# Recognizing a Mixed Helical Surface on a DUF1890 Protein

A surface that mixes hydrocarbon with charge poses a chemical problem: a partner must cover the nonpolar patches without stripping water from polar groups it cannot satisfy. The site on this DUF1890 domain-containing protein from Methanomicrobiales was such a surface, with aliphatic and aromatic side chains set among carboxylates on helices and adjoining loops.

Target sequence: MGEIEEKKALIVLGCPEVPVQNSLAVFTAYQLRKNGYSCLIAGNPAVMKLLMTSDPEKHYISAMTTLEKAVEDITDKGEKYDLCLAFAHSDAGISYAATMRYLLPEARFITIVFGRSAEEIAKLVEYEGETIVEVAVHNPMPLKKKMSEVLGWAVSKN

Starting binder, an 84-residue minibinder: SARARLQQAIDMYEFVREQVAKQTRYVGRLIANVKRAAANAHGREGREEYRRAQRELAAGIEEFGTPLRIERVLAKRVERLAAQ

Folding the sequences together gives this model.
């Protein structure tokens, strides 16, 4: 029994109105794969289309679905995740992050609150779990750094 | 058990219904803000405020679609389990 099973991660994305989200999604998917996770991105059709345009050869993102399909798979098919990273930049984002937290009580759950109103939006987080908050609209680097620290990801110096 | 699975599905559905209700109230506030901004759209600053309110409402409506679709998935699950 020497093999370790591949861990599963879920990345939850909101509407793609805050520019930094796309860059963060690609970075996160890359880091998760590098750290032994298979990952699924769940979002709305708009963010999925944008990600397909940004990663056309699927170098970083291999699987995407809608949020409602992900919910169906969790509730009807018993799909489980070891880690869930929920990105939220709006009231609605916290709403479906809360829903995913409720549905995934056994997962390590991290809410990543970003955007111009990140500190105000973070006050809407009323569920247990880890929360990362950063006023980030265009520059992904502060969030990449905080996420790397929280998740133990090595960052490239070169 | 079948009864426990149905109750769990009902609880999940009711949780999501609460999230939809919160989003309905939020969109209502965005609509009210557009009406207020439209009534006060005087000068450059007033018109800029009105445009911002319109963009916020459009975004809120688009974002509302996802909670509604999730609610529908869970409602259908409750219906299926209740029919067994």
């Amino acid at each position: 029994m020497g093999e370790i099973e591949e861990k599963k991660a879920l990345i939850v994305l909101g509407c793609p109105e805050v520019p930094v989200q796309n860059s963060l999604a690609v970075f996160t998917a890359y880091q998760l794969r590098k750290n032994g996770y298979s990952c699924l991105i769940a979002g709305n059709p708009a963010v999925m289309k944008l990600l397909m345009t940004s990663d056309p050869e699927k170098h970083y993102i291999s699987a995407m679905t809608t949020l409602e399909k992900a919910v169906e798979d969790i509730t009807d098919k018993g799909e489980k995740y070891d880690l869930c990273l929920a990105f939220a930049h709006s009231d609605a984002g916290i709403s479906y992050a809360a829903t995913m937290r409720y549905l995934l009580p056994e997962a390590r759950f991290i809410t990543i609150v970003f955007g111009r109103s990140a500190e105000e939006i973070a006050k809407l987080v009323e569920y247990e779990g880890e929360t990362i908050v950063e006023v980030a609209v265009h520059n992904p680097m502060p969030l990449k750094k905080k996420m790397s620290e929280v998740l133990g990801w090595a960052v490239s110096k070169n | 058990s079948a009864r426990a699975r149905l109750q769990q599905a009902i609880d999940m559905y009711e949780f999501v219904r609460e999230q939809v209700a919160k989003q309905t109230r939020y969109v209502g506030r965005l609509i009210a803000n557009v009406k207020r901004a439209a009534a006060n759209a005087h000068g450059r600053e007033g018109r800029e405020e009105y445009r911002r309110a319109q963009r916020e409402l459009a975004a809120g409506i688009e974002e509302f679609g996802t909670p509604l679709r999730i609610e529908r998935v869970l409602a259908k699950r409750v219906e299926r389990l209740a029919a067994q």

All structures and effects on binding here were computed, so they are plausible estimates rather than measurements. Each variant was made from, and compared with, the best design so far, called the parent. Substitutions always refer to the binder.

## 1. E63D

Glu63, on the binder's second helix, touched the target's Cys15 and Ala92, hydrogen-bonded to Ser90 and lay near the like-charged Glu17. Grafting E63D onto the parent left its predicted grip about the same, and the parent stayed.

The shorter aspartate kept Ala92 but traded the other contacts for hydrogen bonds to the target's Tyr96, while binder Gln19 gained one to the target's Ser95. Gains and losses may have cancelled.

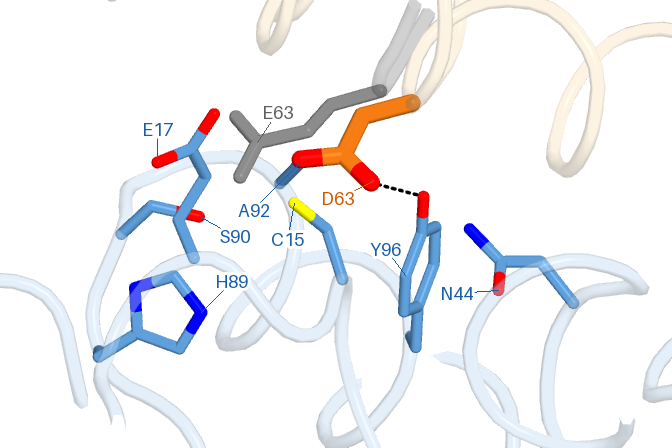
E63D near target Cys15, Glu17, Ser90, Ala92 and Tyr96, with the old side chain gray, the new one orange and target residues blue. These views use one predicted model apiece and draw its polar contacts as dashes; the description keeps to bonds found in a majority of the models.

## 2. M12E

Met12, on the binder's first helix, rested against the target's Tyr102 and Leu103. As a result of M12E, predicted affinity increased, and this variant became the parent.

Glu12 touched the same residues, and binder Arg77 settled against the target's Asp76. Glutamate can offer its methylenes for packing while its carboxylate stays in water, but the contacts did not clearly explain the gain.

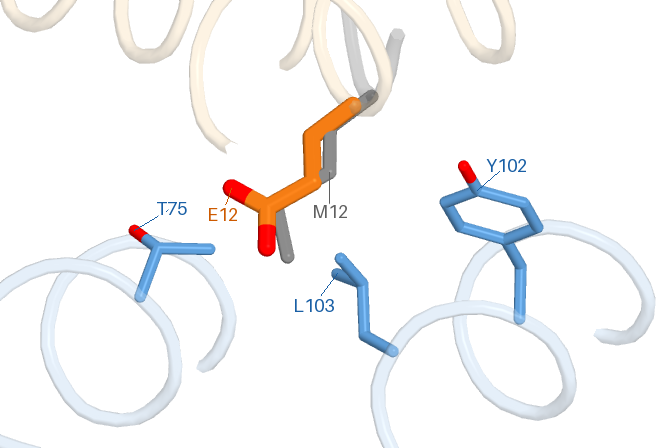
M12E with target Thr75, Tyr102 and Leu103.

## 3. F15Y/Y26D

On the first helix, Phe15 lay against the target's Ala98, Thr99 and Tyr102, and Tyr26 against its Asp91. The modelling suggested that the F15Y/Y26D variant may well bind less tightly than the parent, and it was dropped.

Tyr15 preserved the ring's contacts, but Asp26 put a negative charge beside Asp91, and binder Gln23 lost its hydrogen bond to that residue's backbone. Repulsion was a plausible cause, although neither substitution was tested alone.

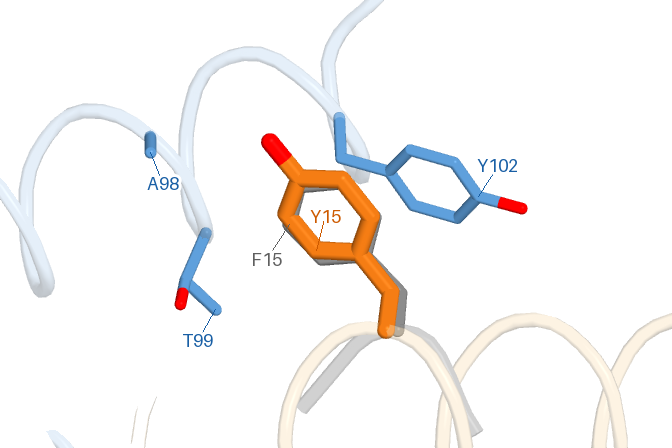
F15Y with target Ala98, Thr99 and Tyr102.

## 4. R69H/R77K

On the second helix, Arg69 formed a salt bridge with the target's Glu68. Arg77 formed one with Asp76 and hydrogen-bonded to the backbone of Thr75. The R69H/R77K variant underperformed the parent in predicted binding and was set aside.

His69 still touched Glu68 and Lys77 still held Thr75, but both salt bridges disappeared. Histidine is short and mostly neutral, and lysine lacks arginine's broad hydrogen-bonding head, so either could have contributed.

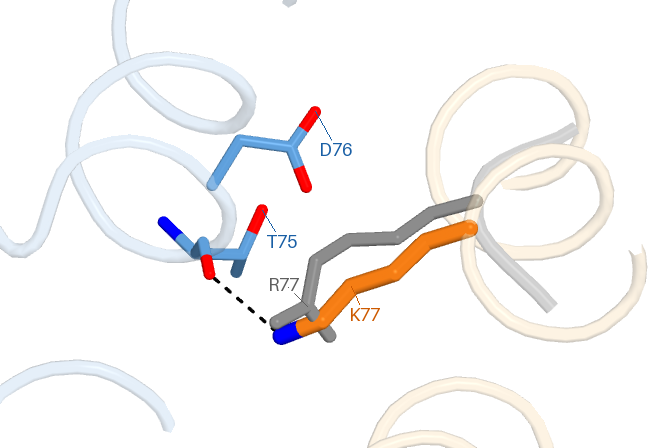
R77K with target Thr75 and Asp76.

## 5. F15W

This substitution enlarged the Phe15 ring, which covered the target's Ala98, Thr99 and Tyr102. With F15W in place, the binder was predicted to hold more loosely, so phenylalanine remained.

Trp15 reached Ala98 and Tyr102 but lost Thr99. The bulkier indole probably could not sit as closely against this helix.

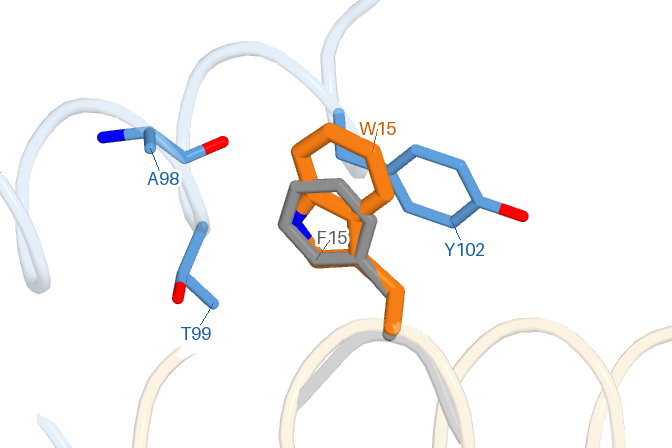
F15W with target Ala98, Thr99 and Tyr102.

## 6. E62V

Glu62, on the second helix, had no persistent contact with the target. Introducing E62V left the modelled grip essentially unchanged, and the parent was retained.

Val62 only grazed the target's Cys15, presumably burying too little surface to matter.

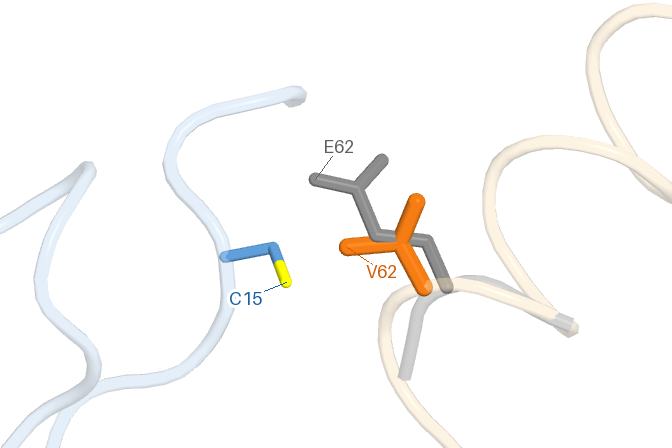
E62V with target Cys15.

## 7. E63D

E63D returned, now in the M12E parent, where Glu63 still touched the target's Cys15 and Ala92, bonded to Ser90 and lay near Glu17. Predicted affinity held, and the substitution was not kept.

Asp63 touched Cys15 and Ala92 but made no hydrogen bond. Relief from Glu17 may have offset the lost bond to Ser90.

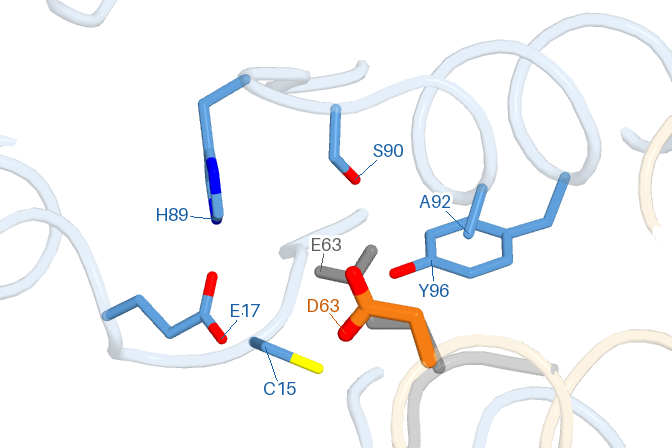
E63D with target Cys15, Glu17, Ser90, Ala92 and Tyr96.

## 8. E63D/P67A

Here the same Glu63, bonded to the target's Ser90, changed together with Pro67, which leaned on the target's Tyr96 a helical turn away. By prediction, the E63D/P67A variant may well bind more tightly, and it became the parent.

Ala67 made no lasting contact, but Asp63 nestled against the target's Cys15, Ala92 and Tyr96 and hydrogen-bonded to Asn44 and Tyr96. Binder Gln19 and Gln23 bonded to the target's Ser95, with Gln23 releasing the Asp91 backbone.

Proline lacks the amide hydrogen that a helix needs, so its removal may have let this segment seat better. E63D alone had been neutral, which implicated P67A, either by itself or in cooperation with the aspartate.

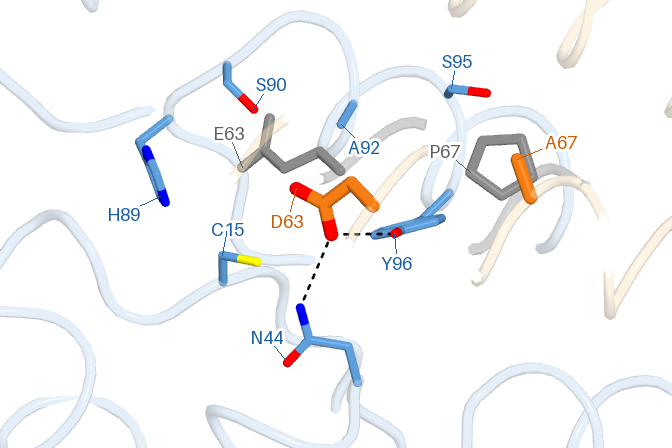
E63D/P67A with target Cys15, Asn44, Ser90, Ala92, Ser95 and Tyr96.

## 9. A59T

Ala59, on the second helix, touched the target's Cys15 in the new parent. The A59T variant paralleled that parent in computed binding and was not carried forward.

Thr59 kept the contact, while binder Glu62 and Asp63 lost theirs with Cys15, and Glu62 lost a hydrogen bond to the target's Ala46 backbone. These contacts apparently contributed little.

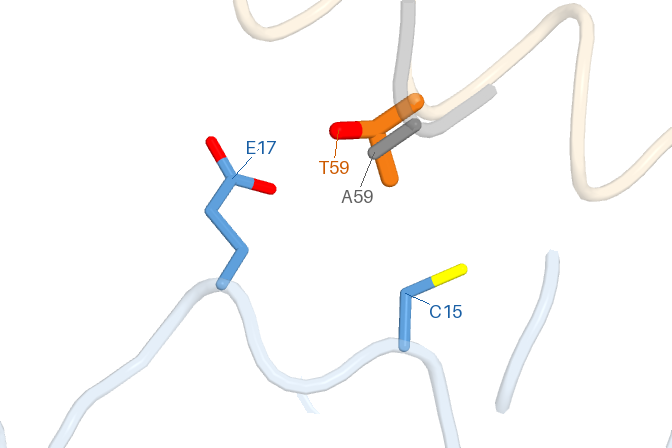
A59T with target Cys15 and Glu17.

## 10. R80Y

Arg80, near the end of the second helix, formed a salt bridge with the target's Asp76. With R80Y, the binder was expected to bind as before, and the parent stood.

Tyr80 found no stable partner. The lost ion pair was probably worth little at the edge of the interface, where water screens charge and binder Arg77 already engaged Asp76.

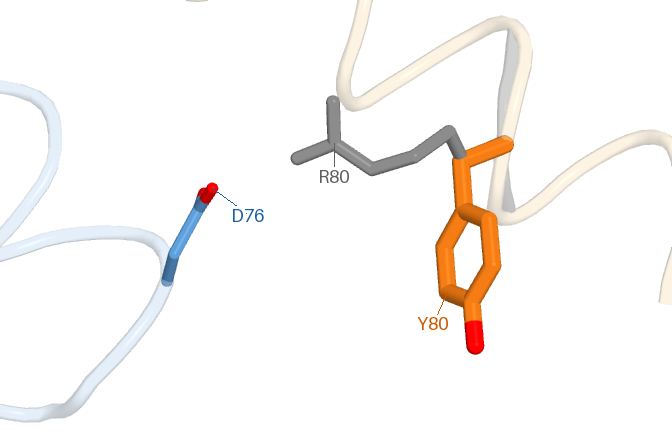
R80Y with target Asp76.

## 11. E62W/D63I

Glu62 now touched the target's Cys15 and bonded to the Ala46 backbone, while Asp63 bonded to Asn44 and Tyr96. Grafting E62W/D63I onto the parent greatly loosened its predicted grip, and the pair was rejected.

Trp62 made no steady contact. Ile63 kept the packing and the backbone hydrogen bond to Tyr96, but its side chain could bond to nothing. Stranding the target's polar groups may have been costly, though tryptophan's bulk could also have interfered.

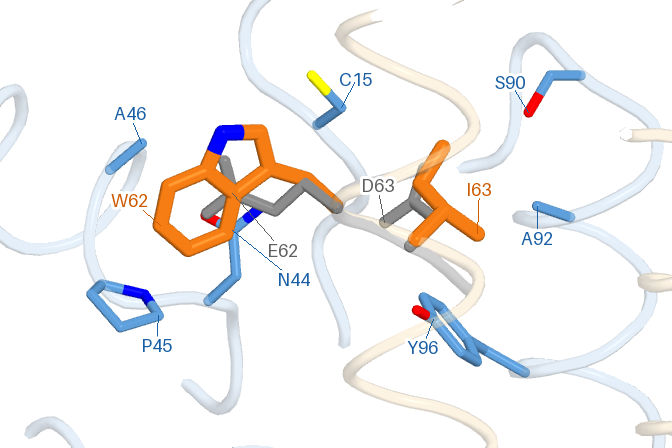
E62W/D63I with target Cys15, Asn44, Ala46, Ala92 and Tyr96.

## 12. D63L/R77H

This pair replaced Asp63, the partner of the target's Asn44 and Tyr96, and Arg77, the partner of its Thr75 and Asp76. As a result, computed affinity decreased, and the parent remained.

Leu63, like isoleucine, preserved packing but forfeited the side-chain hydrogen bonds. His77 still bonded to the Thr75 backbone but replaced the Asp76 salt bridge with a hydrogen bond. Either loss could have accounted for the decline.

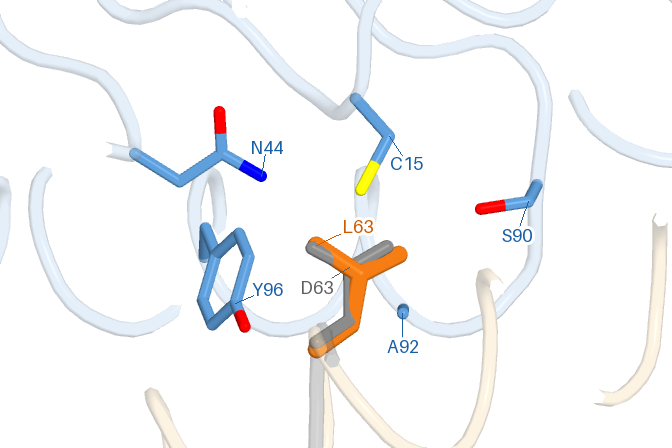
D63L with target Cys15, Asn44, Ser90, Ala92 and Tyr96.

## 13. R69H/I70T

Arg69 paired with the target's Glu68, and its neighbour Ile70 fitted among the target's Leu67, Glu68, Val71 and Tyr96. The R69H/I70T variant may well bind far less tightly, according to the prediction, and it was discarded.

No reliable binding arrangement emerged, so new contacts could not be assigned. R69H had appeared in a milder loss in variant 4, which cast suspicion, without proof, on placing small, polar threonine in a largely hydrophobic patch.

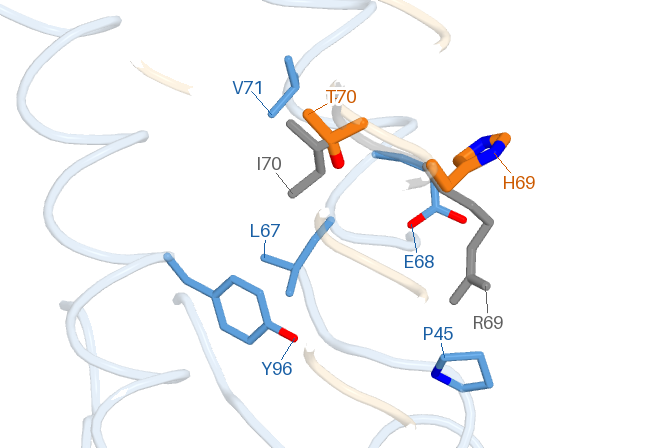
R69H/I70T laid onto the parent's pose, with target Pro45, Leu67, Glu68, Val71 and Tyr96.

## 14. R29K/E62S

Arg29, on the first helix, formed a salt bridge with the target's Asp91, and Glu62 met its Cys15 and Ala46. The R29K/E62S variant roughly matched the parent in predicted binding and did not replace it.

Lys29 maintained the salt bridge, suggesting that charge sufficed there. Ser62 merely brushed the target's Cys15 and Asn44. Binder Asp63 lost its bond to Asn44, which therefore seemed dispensable while those to Tyr96 remained.

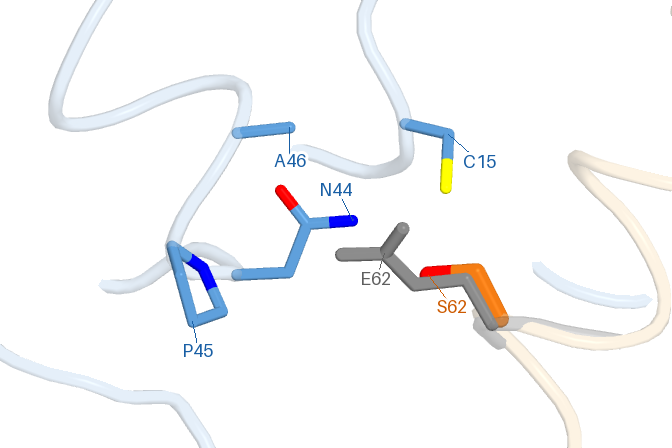
E62S with target Cys15, Asn44, Pro45 and Ala46.

## 15. Y26Q/R77F

Tyr26 lay against the target's Asp91, and Arg77 bonded to its Thr75 and Asp76. Once Y26Q/R77F was introduced, the binder was modelled to bind more loosely, and the parent was kept.

Both new residues touched the same partners, but Phe77 could supply neither the hydrogen bond nor the salt bridge. Binder Lys22 also lost its salt bridge to the target's Glu126, and Gln23 its bond to Ser95. The lost polar interactions probably mattered, but blame could not be divided between the substitutions.

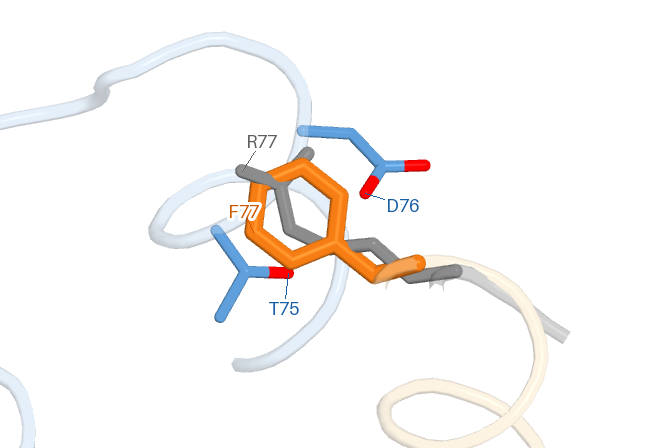
R77F with target Thr75 and Asp76.

## What the target wants from a binder

The best design was variant 8, carrying M12E/E63D/P67A. It was predicted to bind far better than the starting design, with a confidently modelled interface.

Final sequence: SARARLQQAIDEYEFVREQVAKQTRYVGRLIANVKRAAANAHGREGREEYRRAQRELAAGIEDFGTALRIERVLAKRVERLAAQ

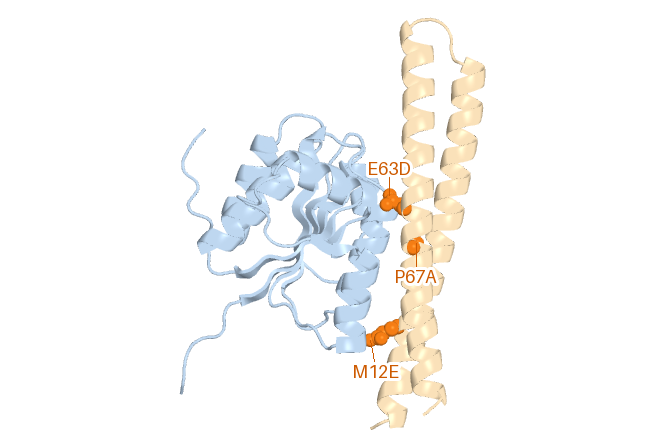
The final complex, with the target pale blue, the binder pale orange and side chains that differ from the start shown as orange spheres.

The predictions favored nonpolar anchors of the right size: binder Phe15 over the target's Ala98, Thr99 and Tyr102, and probably Ile70 against its Leu67, Val71 and Tyr96. They preferred glutamate to methionine at binder position 12, and aspartate at 63, bonded to Tyr96, when alanine replaced proline at 67.

Around these anchors, they favored keeping the binder's Arg69 opposite Glu68, Arg77 opposite Thr75 and Asp76, and Tyr26 with a positive residue at 29 beside Asp91. Binder positions 59, 62 and 80 tolerated some change.

The predictions argued against tryptophan at 15 and, on evidence from paired substitutions only, against an acid at 26, a hydrophobic residue at 63, threonine at 70 and giving up the salt bridges at 69 and 77.